# Shaping a minibinder against a TorF family putative porin

Our target was a TorF family putative porin from Idiomarina, possibly one domain of it: MHLKAINIALFAGFLISGTAQASWDLTATATSDYLFNGVTQTDGDPALQFIANKNFDSGWYAGGFASNVDFGDDTWLELDAFGGRYWQINDEIGVELGALYYSYYGDGSDINYGETTAAVDISDFRFQLWYAWDYAGSDAKHLVAAVSYQVYSDGKNGVNVGFNQSRSLDSEDFQWDTRDHYNHAWIAYDRNWQQWNFMVSYNHTTLSSDWGGGNTLAANVTYTF

Our starting binder had 63 residues: KNRYSRHASFSDEETTDEEIEKAVIILLELYKATDDPKIKVLFAIAIAFLLIGNEKVYEKLFG

Predicted starting complex, target first:
Amino acid sequence: MHLKAINIALFAGFLISGTAQASWDLTATATSDYLFNGVTQTDGDPALQFIANKNFDSGWYAGGFASNVDFGDDTWLELDAFGGRYWQINDEIGVELGALYYSYYGDGSDINYGETTAAVDISDFRFQLWYAWDYAGSDAKHLVAAVSYQVYSDGKNGVNVGFNQSRSLDSEDFQWDTRDHYNHAWIAYDRNWQQWNFMVSYNHTTLSSDWGGGNTLAANVTYTF
Amino acid sequence: KNRYSRHASFSDEETTDEEIEKAVIILLELYKATDDPKIKVLFAIAIAFLLIGNEKVYEKLFG
Repeated sequence: MHLKAINIALFAGFLISGTAQASWDLTATATSDYLFNGVTQTDGDPALQFIANKNFDSGWYAGGFASNVDFGDDTWLELDAFGGRYWQINDEIGVELGALYYSYYGDGSDINYGETTAAVDISDFRFQLWYAWDYAGSDAKHLVAAVSYQVYSDGKNGVNVGFNQSRSLDSEDFQWDTRDHYNHAWIAYDRNWQQWNFMVSYNHTTLSSDWGGGNTLAANVTYTF
Repeated sequence: KNRYSRHASFSDEETTDEEIEKAVIILLELYKATDDPKIKVLFAIAIAFLLIGNEKVYEKLFG
């Protein structure tokens, strides 16, 4: 095991604001294709992913994410830290503010970057924005705007649809396939059984498959410990 | 990729030390069972996620 990978994992754990008595919830996911806003992070290959998260009674939360990645170079591991606060305003409306930091390991490339985010839940709709000041280490400001809607849920089965646009605000520093933006639309079915969740999604992007986009069917199996 | 969760936690109460211990044991067995060093690192990270802030479980298993 590489000493840098071990040290980084321990350091990232200390950045998560936990007391000695903090409890973590953990999920593990095996996915056929790690899609990030519809774009593969594994060159169409499977990924093993972990999310750890803690919610506090105040509405604060903090957590981490880990996954393998494949960008066509020696980079192979993504390790993220995130945190924020959620407010339930009334039965229909919730508000969330948060931040996330993405870090990547394997070849020493400095593509690490942070985002801030704001979201509003209104009934079965969720609207969310993400802002990056140095998208993927490119010096470009970047914005993602998303909407999703829960079409169906009976506690066991769910159907959700969504749309998001990713947009560079500094096209001289970063572009999506010669444009400043691309769009992603998706539909997902999921089913719960005990600690297991099974999900299949269909994803469409206005990015070509040469850029990691196109049309992708992904399947996920998630276990909650 | 919505790593922020307004409520991604599945815990309705504080996760017990026993539940964390069981999860760590399962992840250790998966770690031992795989030959792929990159997958071993992922399991090790998951174990580290569970042990941060859970010193009693760490001491019981590794102290």

The site lay mostly on the target's strands. The binder's second helix rested against a largely hydrophobic patch that included target Leu48, Phe50, Ala66 and Trp76. Its first helix reached target Phe225, and its N-terminal loop met target Tyr34, Glu78 and Asp80.

Every structure here was predicted, and every binding outcome was computed from those structures, not measured. Each candidate was built on, and compared with, the best design so far, the incumbent.

## 1. Positions 2 and 6

We began with asparagine 2 to leucine and arginine 6 to proline. The asparagine had grazed target Gln128, and the arginine target Tyr86 and Glu96.

The predicted outcome was a gain in binding, making this the incumbent. Both new side chains packed against target Phe82, and the proline also met target Tyr61. Binder Lys1 gained hydrogen bonds, although binder Tyr4 lost its packing. Nonpolar side chains probably suited this aromatic surface, but neither change could be credited alone.

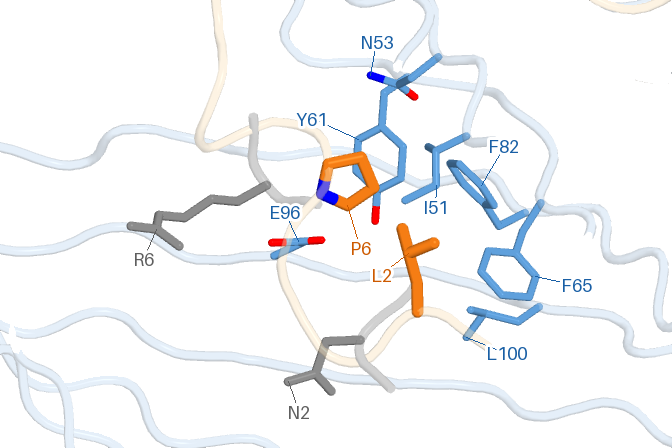
Asparagine 2 to leucine and arginine 6 to proline near target Tyr61 and Phe82, with the old binder laid onto the new pose (old side chains gray, new orange, target blue). Only one of the repeated predictions is pictured each time, with dashes for its possible hydrogen bonds; the description keeps to bonds found in a majority of the models.

## 2. Positions 23 and 43

Next came alanine 23 to arginine and phenylalanine 43 to valine. The alanine had touched target Phe225, and the phenylalanine target Leu48 and Phe50.

So edited, the binder was predicted to bind more strongly, and it became the incumbent. The arginine kept its packing and hydrogen-bonded to the backbone of target Trp24 and Phe225, while the valine retained only target Phe50. Arginine's reach and hydrogen-bond donors offered a plausible explanation, though the valine may have contributed.

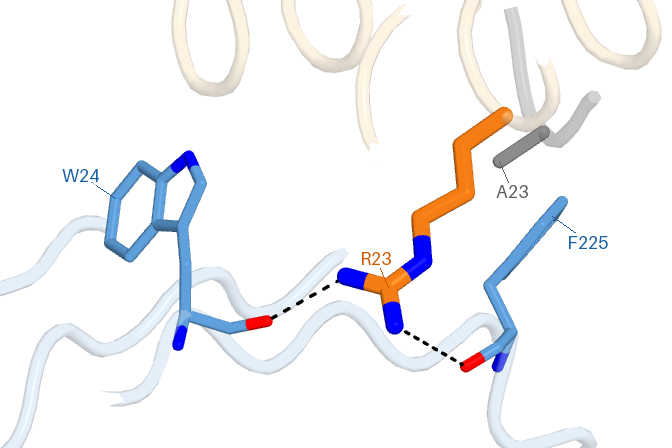
Alanine 23 to arginine beside target Trp24 and Phe225.

## 3. Positions 41 and 42

This candidate combined valine 41 to asparagine with leucine 42 to phenylalanine. The valine had leaned on target Trp76, and the leucine on target Leu48, Phe50, Ala66 and Ser67.

My read of the prediction was a large loss in affinity. No reliable binding pose emerged, so I could only infer that added polarity, added bulk or both disrupted the hydrophobic packing.

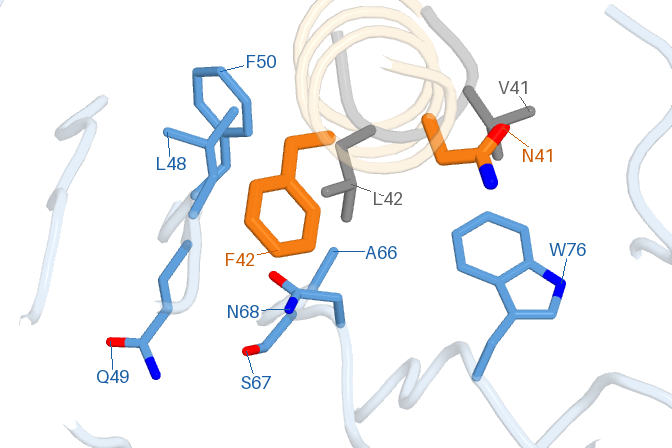
Valine 41 to asparagine and leucine 42 to phenylalanine, laid onto the earlier pose near target Leu48, Phe50 and Trp76.

## 4. Positions 42 and 48

Here we had leucine 42 to isoleucine, in that same patch, and alanine 48 to isoleucine, where the alanine had made no lasting contact.

Carrying these changes, the binder was impaired in predicted binding relative to the incumbent. Binder Ile42 traded target Ala66 and Ser67 for Asn68 and Trp76, binder Ile48 stayed clear of the target, and two neighboring helix contacts disappeared. Isoleucine branches closer to the backbone than leucine, which may have spoiled the fit.

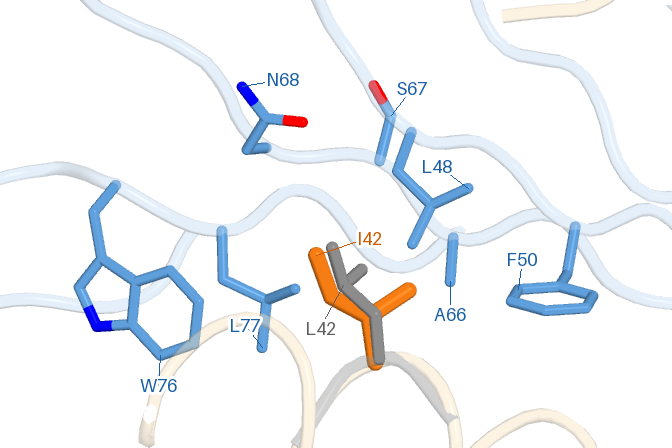
Leucine 42 to isoleucine among target Leu48, Phe50, Asn68 and Trp76.

## 5. Positions 5 and 39

The changes were serine 5 to glutamine and isoleucine 39 to methionine. The serine had hydrogen-bonded to target Glu96, and the isoleucine had rested on target Leu48.

Following these changes, the modelled complex showed impaired binding. The methionine preserved its contact, but the glutamine packed against target Tyr61 and Glu96 without the hydrogen bond, and binder Pro6 left target Tyr61. Glutamine was perhaps too long for the serine's job.

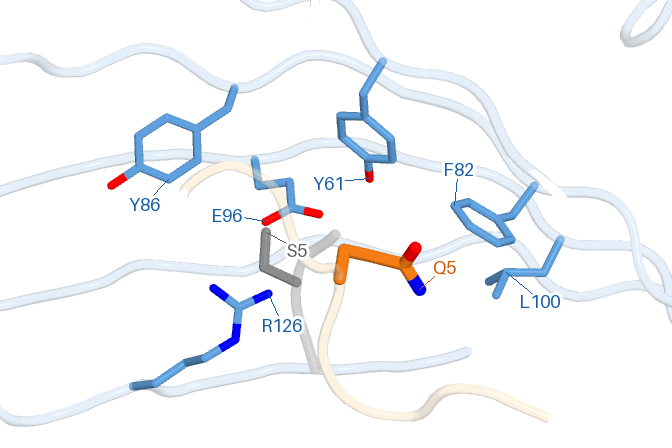
Serine 5 to glutamine near target Tyr61 and Glu96.

## 6. Positions 3 and 5

Serine 5 to glutamine returned, now with arginine 3 to alanine. In the incumbent, the arginine packed on target Phe36 and Trp130, hydrogen-bonded to target Asn37 and formed a salt bridge with target Glu115.

The computed outcome was a loss of binding. The alanine held none of those contacts, and the glutamine again missed its hydrogen bond. Binder Lys1 switched its salt bridge from target Glu78 to Glu115, suggesting that one positive charge could not serve both acids.

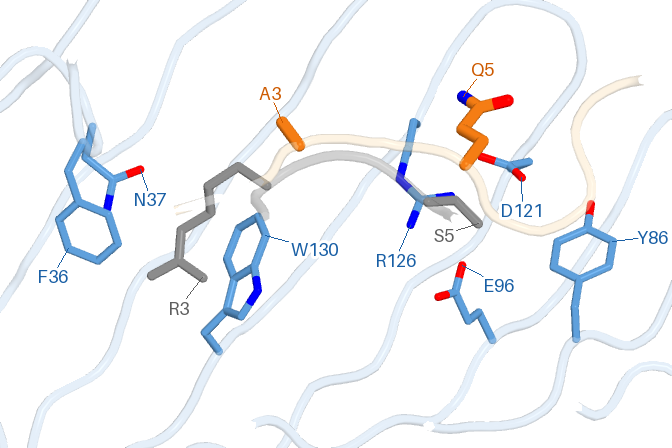
Arginine 3 to alanine and serine 5 to glutamine near target Phe36, Asn37, Glu96 and Trp130.

## 7. Positions 10 and 15

Then came phenylalanine 10 to tyrosine and threonine 15 to leucine. The phenylalanine had only brushed target Asn55. The threonine had hydrogen-bonded to the backbone of target Ala22 and Trp24, also packing on the latter.

With this pair, the binder was expected to bind less strongly. The tyrosine found no stable partner, and the leucine made just a backbone hydrogen bond to target Ser23. Binder Arg23 also lost its bond to target Trp24. Removing threonine's hydroxyl may have loosened this corner.

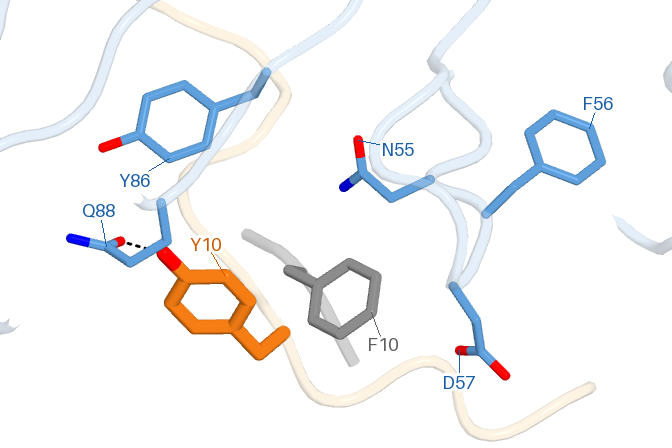
Phenylalanine 10 to tyrosine near target Asn55 and Asp57.

## 8. Positions 2 and 7

This candidate carried leucine 2 to tyrosine and histidine 7 to methionine. The leucine had packed against target Ile51 and Phe82, and the histidine against target Tyr61 and Tyr86.

I read the prediction as a probable loss in affinity. The binder shifted, neither new side chain held a contact, and binder Lys1 lost its backbone hydrogen bonds. The loop's placement apparently depended on one or both original side chains.

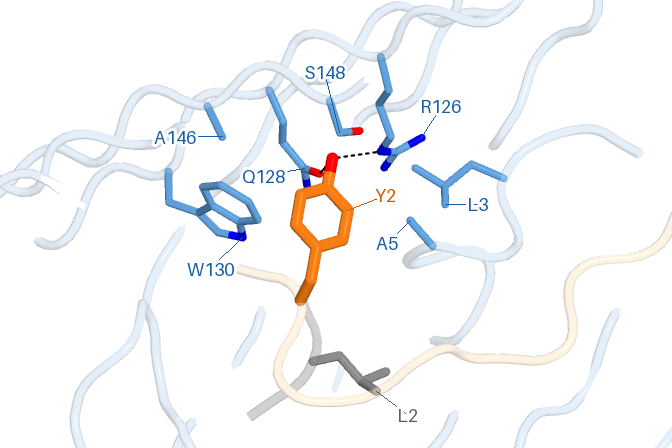
Leucine 2 to tyrosine near target Arg126, Gln128 and Trp130, with the old binder laid onto the new pose.

## 9. Positions 15 and 46

Next were threonine 15 to tryptophan and alanine 46 to tyrosine. The threonine had engaged target Ala22 and Trp24, and the alanine had sat against target Phe50.

Against the incumbent, this binder was greatly impaired in predicted binding. It had no trustworthy pose to inspect. Two large rings had replaced small interface residues, so crowding at either position was a reasonable guess.

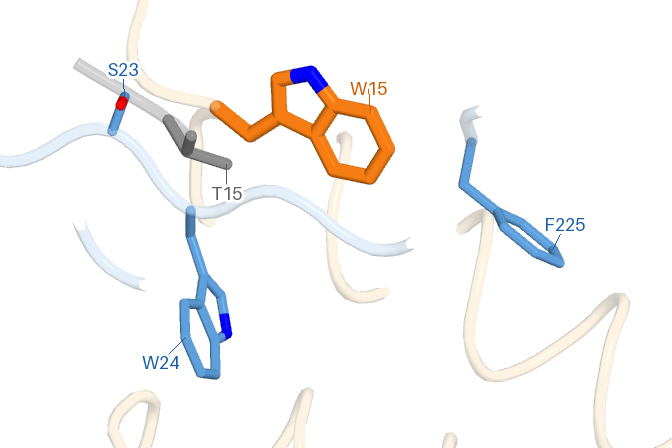
Threonine 15 to tryptophan, laid onto the earlier pose near target Ser23, Trp24 and Phe225.

## 10. Positions 1 and 6

Here the changes were lysine 1 to methionine and proline 6 to arginine. The lysine's many contacts included hydrogen bonds to target Tyr34, Gln41, Glu78, Asp80 and Tyr104, plus a salt bridge with target Glu78. The proline had rested on target Tyr61 and Phe82.

The resulting complex showed weaker predicted binding. The methionine kept some packing but no polar bonds, the arginine touched only target Tyr86, and binder Ser5 lost its hydrogen bond. Losing lysine's charge or proline's stiffness could each have unsettled the loop.

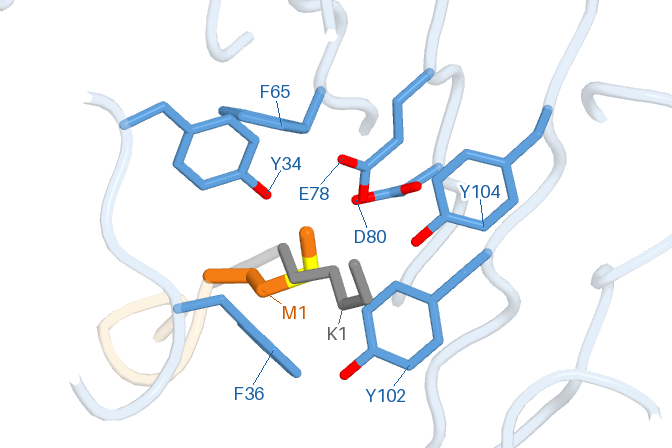
Lysine 1 to methionine near target Tyr34, Glu78, Asp80 and Tyr102.

## 11. Positions 4 and 42

Tyrosine 4 to histidine accompanied leucine 42 to phenylalanine. The tyrosine had skimmed target Ile51, while the leucine had occupied the patch around target Leu48 and Phe50.

The predicted outcome was a large loss of binding. The histidine reached target Phe65, Phe82 and Leu100, and the phenylalanine exchanged target Ala66 for Leu77. However, the binder moved, and its Lys1 lost its backbone bonds. Both candidates with this phenylalanine had fared much worse, suggesting that the ring fitted poorly, although it was never tested alone.

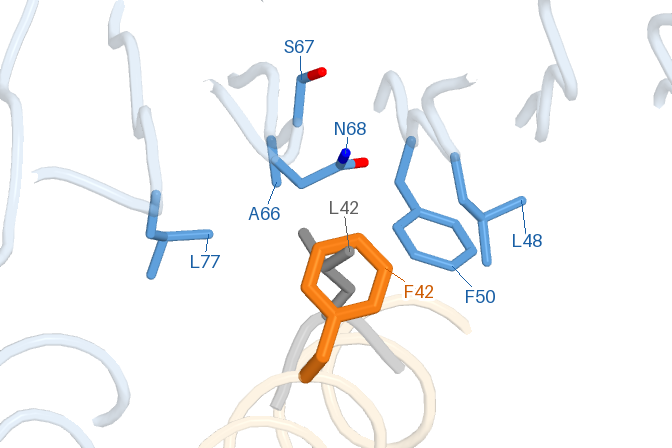
Leucine 42 to phenylalanine among target Leu48, Phe50, Ser67 and Leu77.

## 12. Positions 9 and 44

We then had serine 9 to valine and alanine 44 to lysine. Neither original residue had touched the target consistently.

This binder was predicted to bind more strongly and became the incumbent. Neither new side chain settled on the target either. Elsewhere, binder Glu14 gained a hydrogen bond to target Ser23 and a salt bridge with target Lys54, while two packing contacts disappeared. The benefit was presumably indirect, and the contacts did not identify which change caused it.

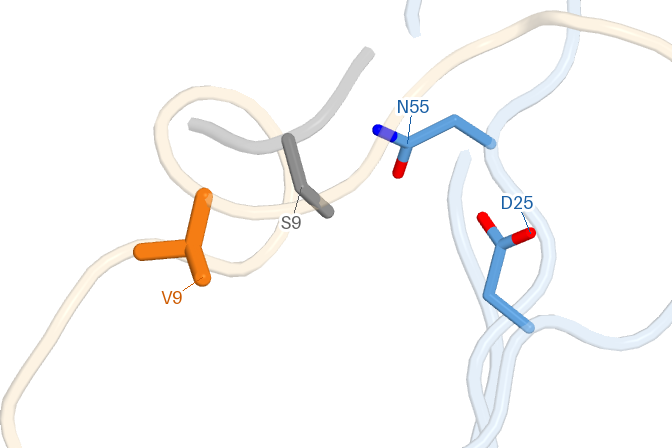
Serine 9 to valine near target Asp25 and Asn55.

## 13. Positions 23 and 48

This candidate paired arginine 23 to methionine with alanine 48 to glutamate. The arginine had bonded to the backbone of target Trp24 and Phe225, while the alanine had no regular partner.

My reading of the model was a steep loss in affinity. The pose moved, the methionine packed on target Tyr223 and Phe225 without hydrogen bonds, and the glutamate merely grazed the target's N-terminal segment. The missing bonds may have mattered, as may a new charge in a largely hydrophobic helix.

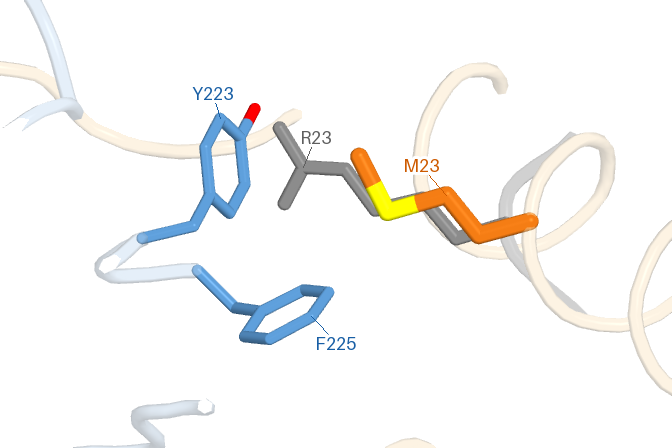
Arginine 23 to methionine beside target Tyr223 and Phe225, with the old binder laid onto the new pose.

## 14. Positions 1 and 14

Next came lysine 1 to glutamine and glutamate 14 to alanine. The lysine had formed a salt bridge with target Glu78, and the glutamate one with target Lys54.

Carrying these, the binder fell below the incumbent in predicted binding. The glutamine preserved the backbone hydrogen bonds and most other contacts, while the alanine just brushed target Ser23. Both salt bridges were gone, suggesting that neutral hydrogen bonding could not make up for them.

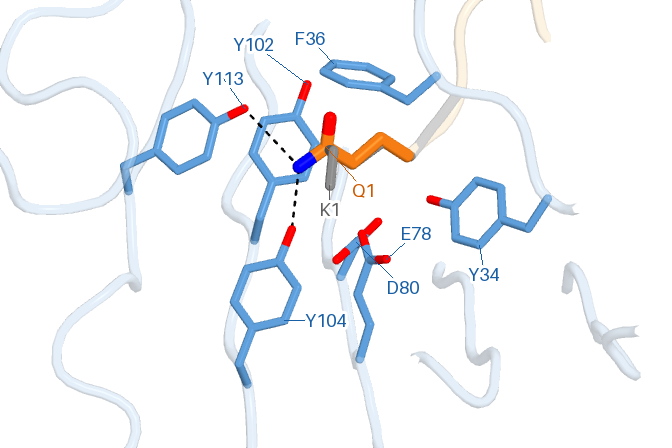
Lysine 1 to glutamine near target Tyr34, Glu78, Tyr104 and Tyr113.

## 15. Positions 11 and 42

The changes here were serine 11 to asparagine and leucine 42 to asparagine. The serine had lightly touched target Asp25 and Asn55, and the leucine had lain on target Leu48, Phe50, Ala66 and Ser67.

Afterward, the complex showed severely impaired predicted binding, with no dependable pose. I suspected position 42, where an amide would have faced mostly nonpolar neighbors, though the other change could not be excluded.

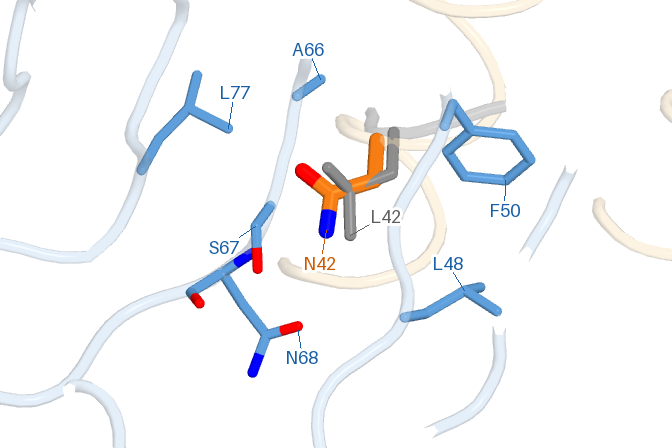
Leucine 42 to asparagine, laid onto the earlier pose near target Leu48, Phe50 and Ala66.

## 16. Positions 30 and 52

This candidate had leucine 30 to isoleucine and isoleucine 52 to histidine. The leucine had grazed target Phe50. The isoleucine had packed on target Ile16 and Trp24, with a backbone hydrogen bond to the latter.

The computed outcome was a loss of binding. Binder Ile30 made no lasting contact, the histidine kept only its packing on target Trp24, and binder Asn54 lost its bond to target Ala22. A polar ring probably suited this hydrophobic spot less well.

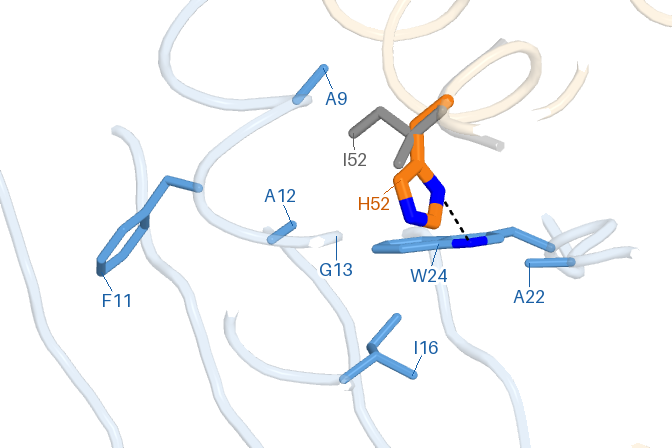
Isoleucine 52 to histidine near target Ile16, Ala22 and Trp24.

## 17. Positions 10 and 46

Here we had phenylalanine 10 to leucine and alanine 46 to glutamine. In this incumbent, the phenylalanine lay across target Asp25, Thr27, Ile51 and Asn53, and the alanine against target Leu26 and Phe50.

So edited, the binder was expected to bind far less strongly. The pose shifted, the leucine packed only on target Asn55, and the glutamine only on target Phe50. Binder Glu14 lost its salt bridge. As with tyrosine earlier, position 46 may have lacked room, though losing the phenylalanine's broad ring could also have hurt.

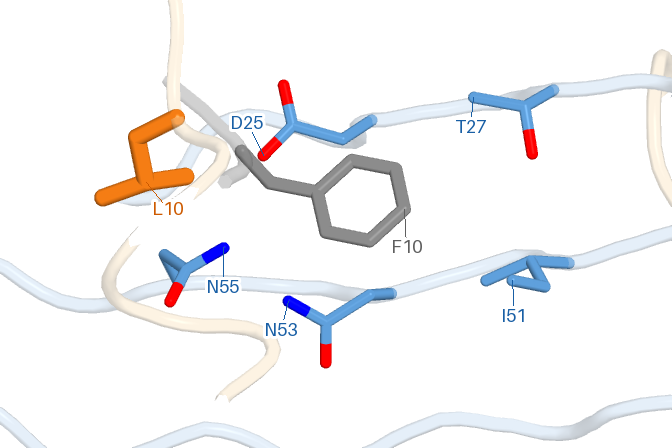
Phenylalanine 10 to leucine near target Asp25, Ile51, Asn53 and Asn55.

## What this target wanted

The best design was candidate 12, which carried the changes from candidates 1 and 2 along with its own: KLRYSPHAVFSDEETTDEEIEKRVIILLELYKATDDPKIKVLVKIAIAFLLIGNEKVYEKLFG

Its interface was modelled confidently, and its predicted binding was far better than the starting binder's.

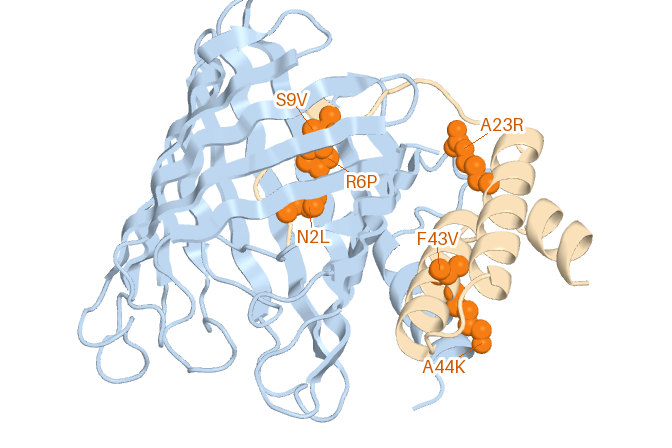
The final complex, with the target pale blue, the binder pale orange and side chains differing from the start as orange spheres.

Because changes came in pairs, the lessons for single positions remained inferences. In the binder's N-terminal loop, the predictions favored positive charges at 1 and 3, facing target Glu78 and Glu115. They favored leucine at 2 and proline at 6 against target Phe82, a short hydrogen-bond donor at 5, and keeping binder His7, Phe10, Glu14 and Thr15.

Further along the binder, they favored arginine at 23 to reach the target's backbone, and a nonpolar face on the second helix, with leucine at 42 and alanine at 46 against target Phe50, followed by isoleucine at 52. Binder Val43, Val9 and Lys44 came with predicted gains, but their own roles were unclear.

The predictions argued against removing the salt bridges, lengthening binder Ser5, enlarging binder Ala46 or Ala48, and replacing binder Leu42 with an aromatic, polar or differently branched side chain.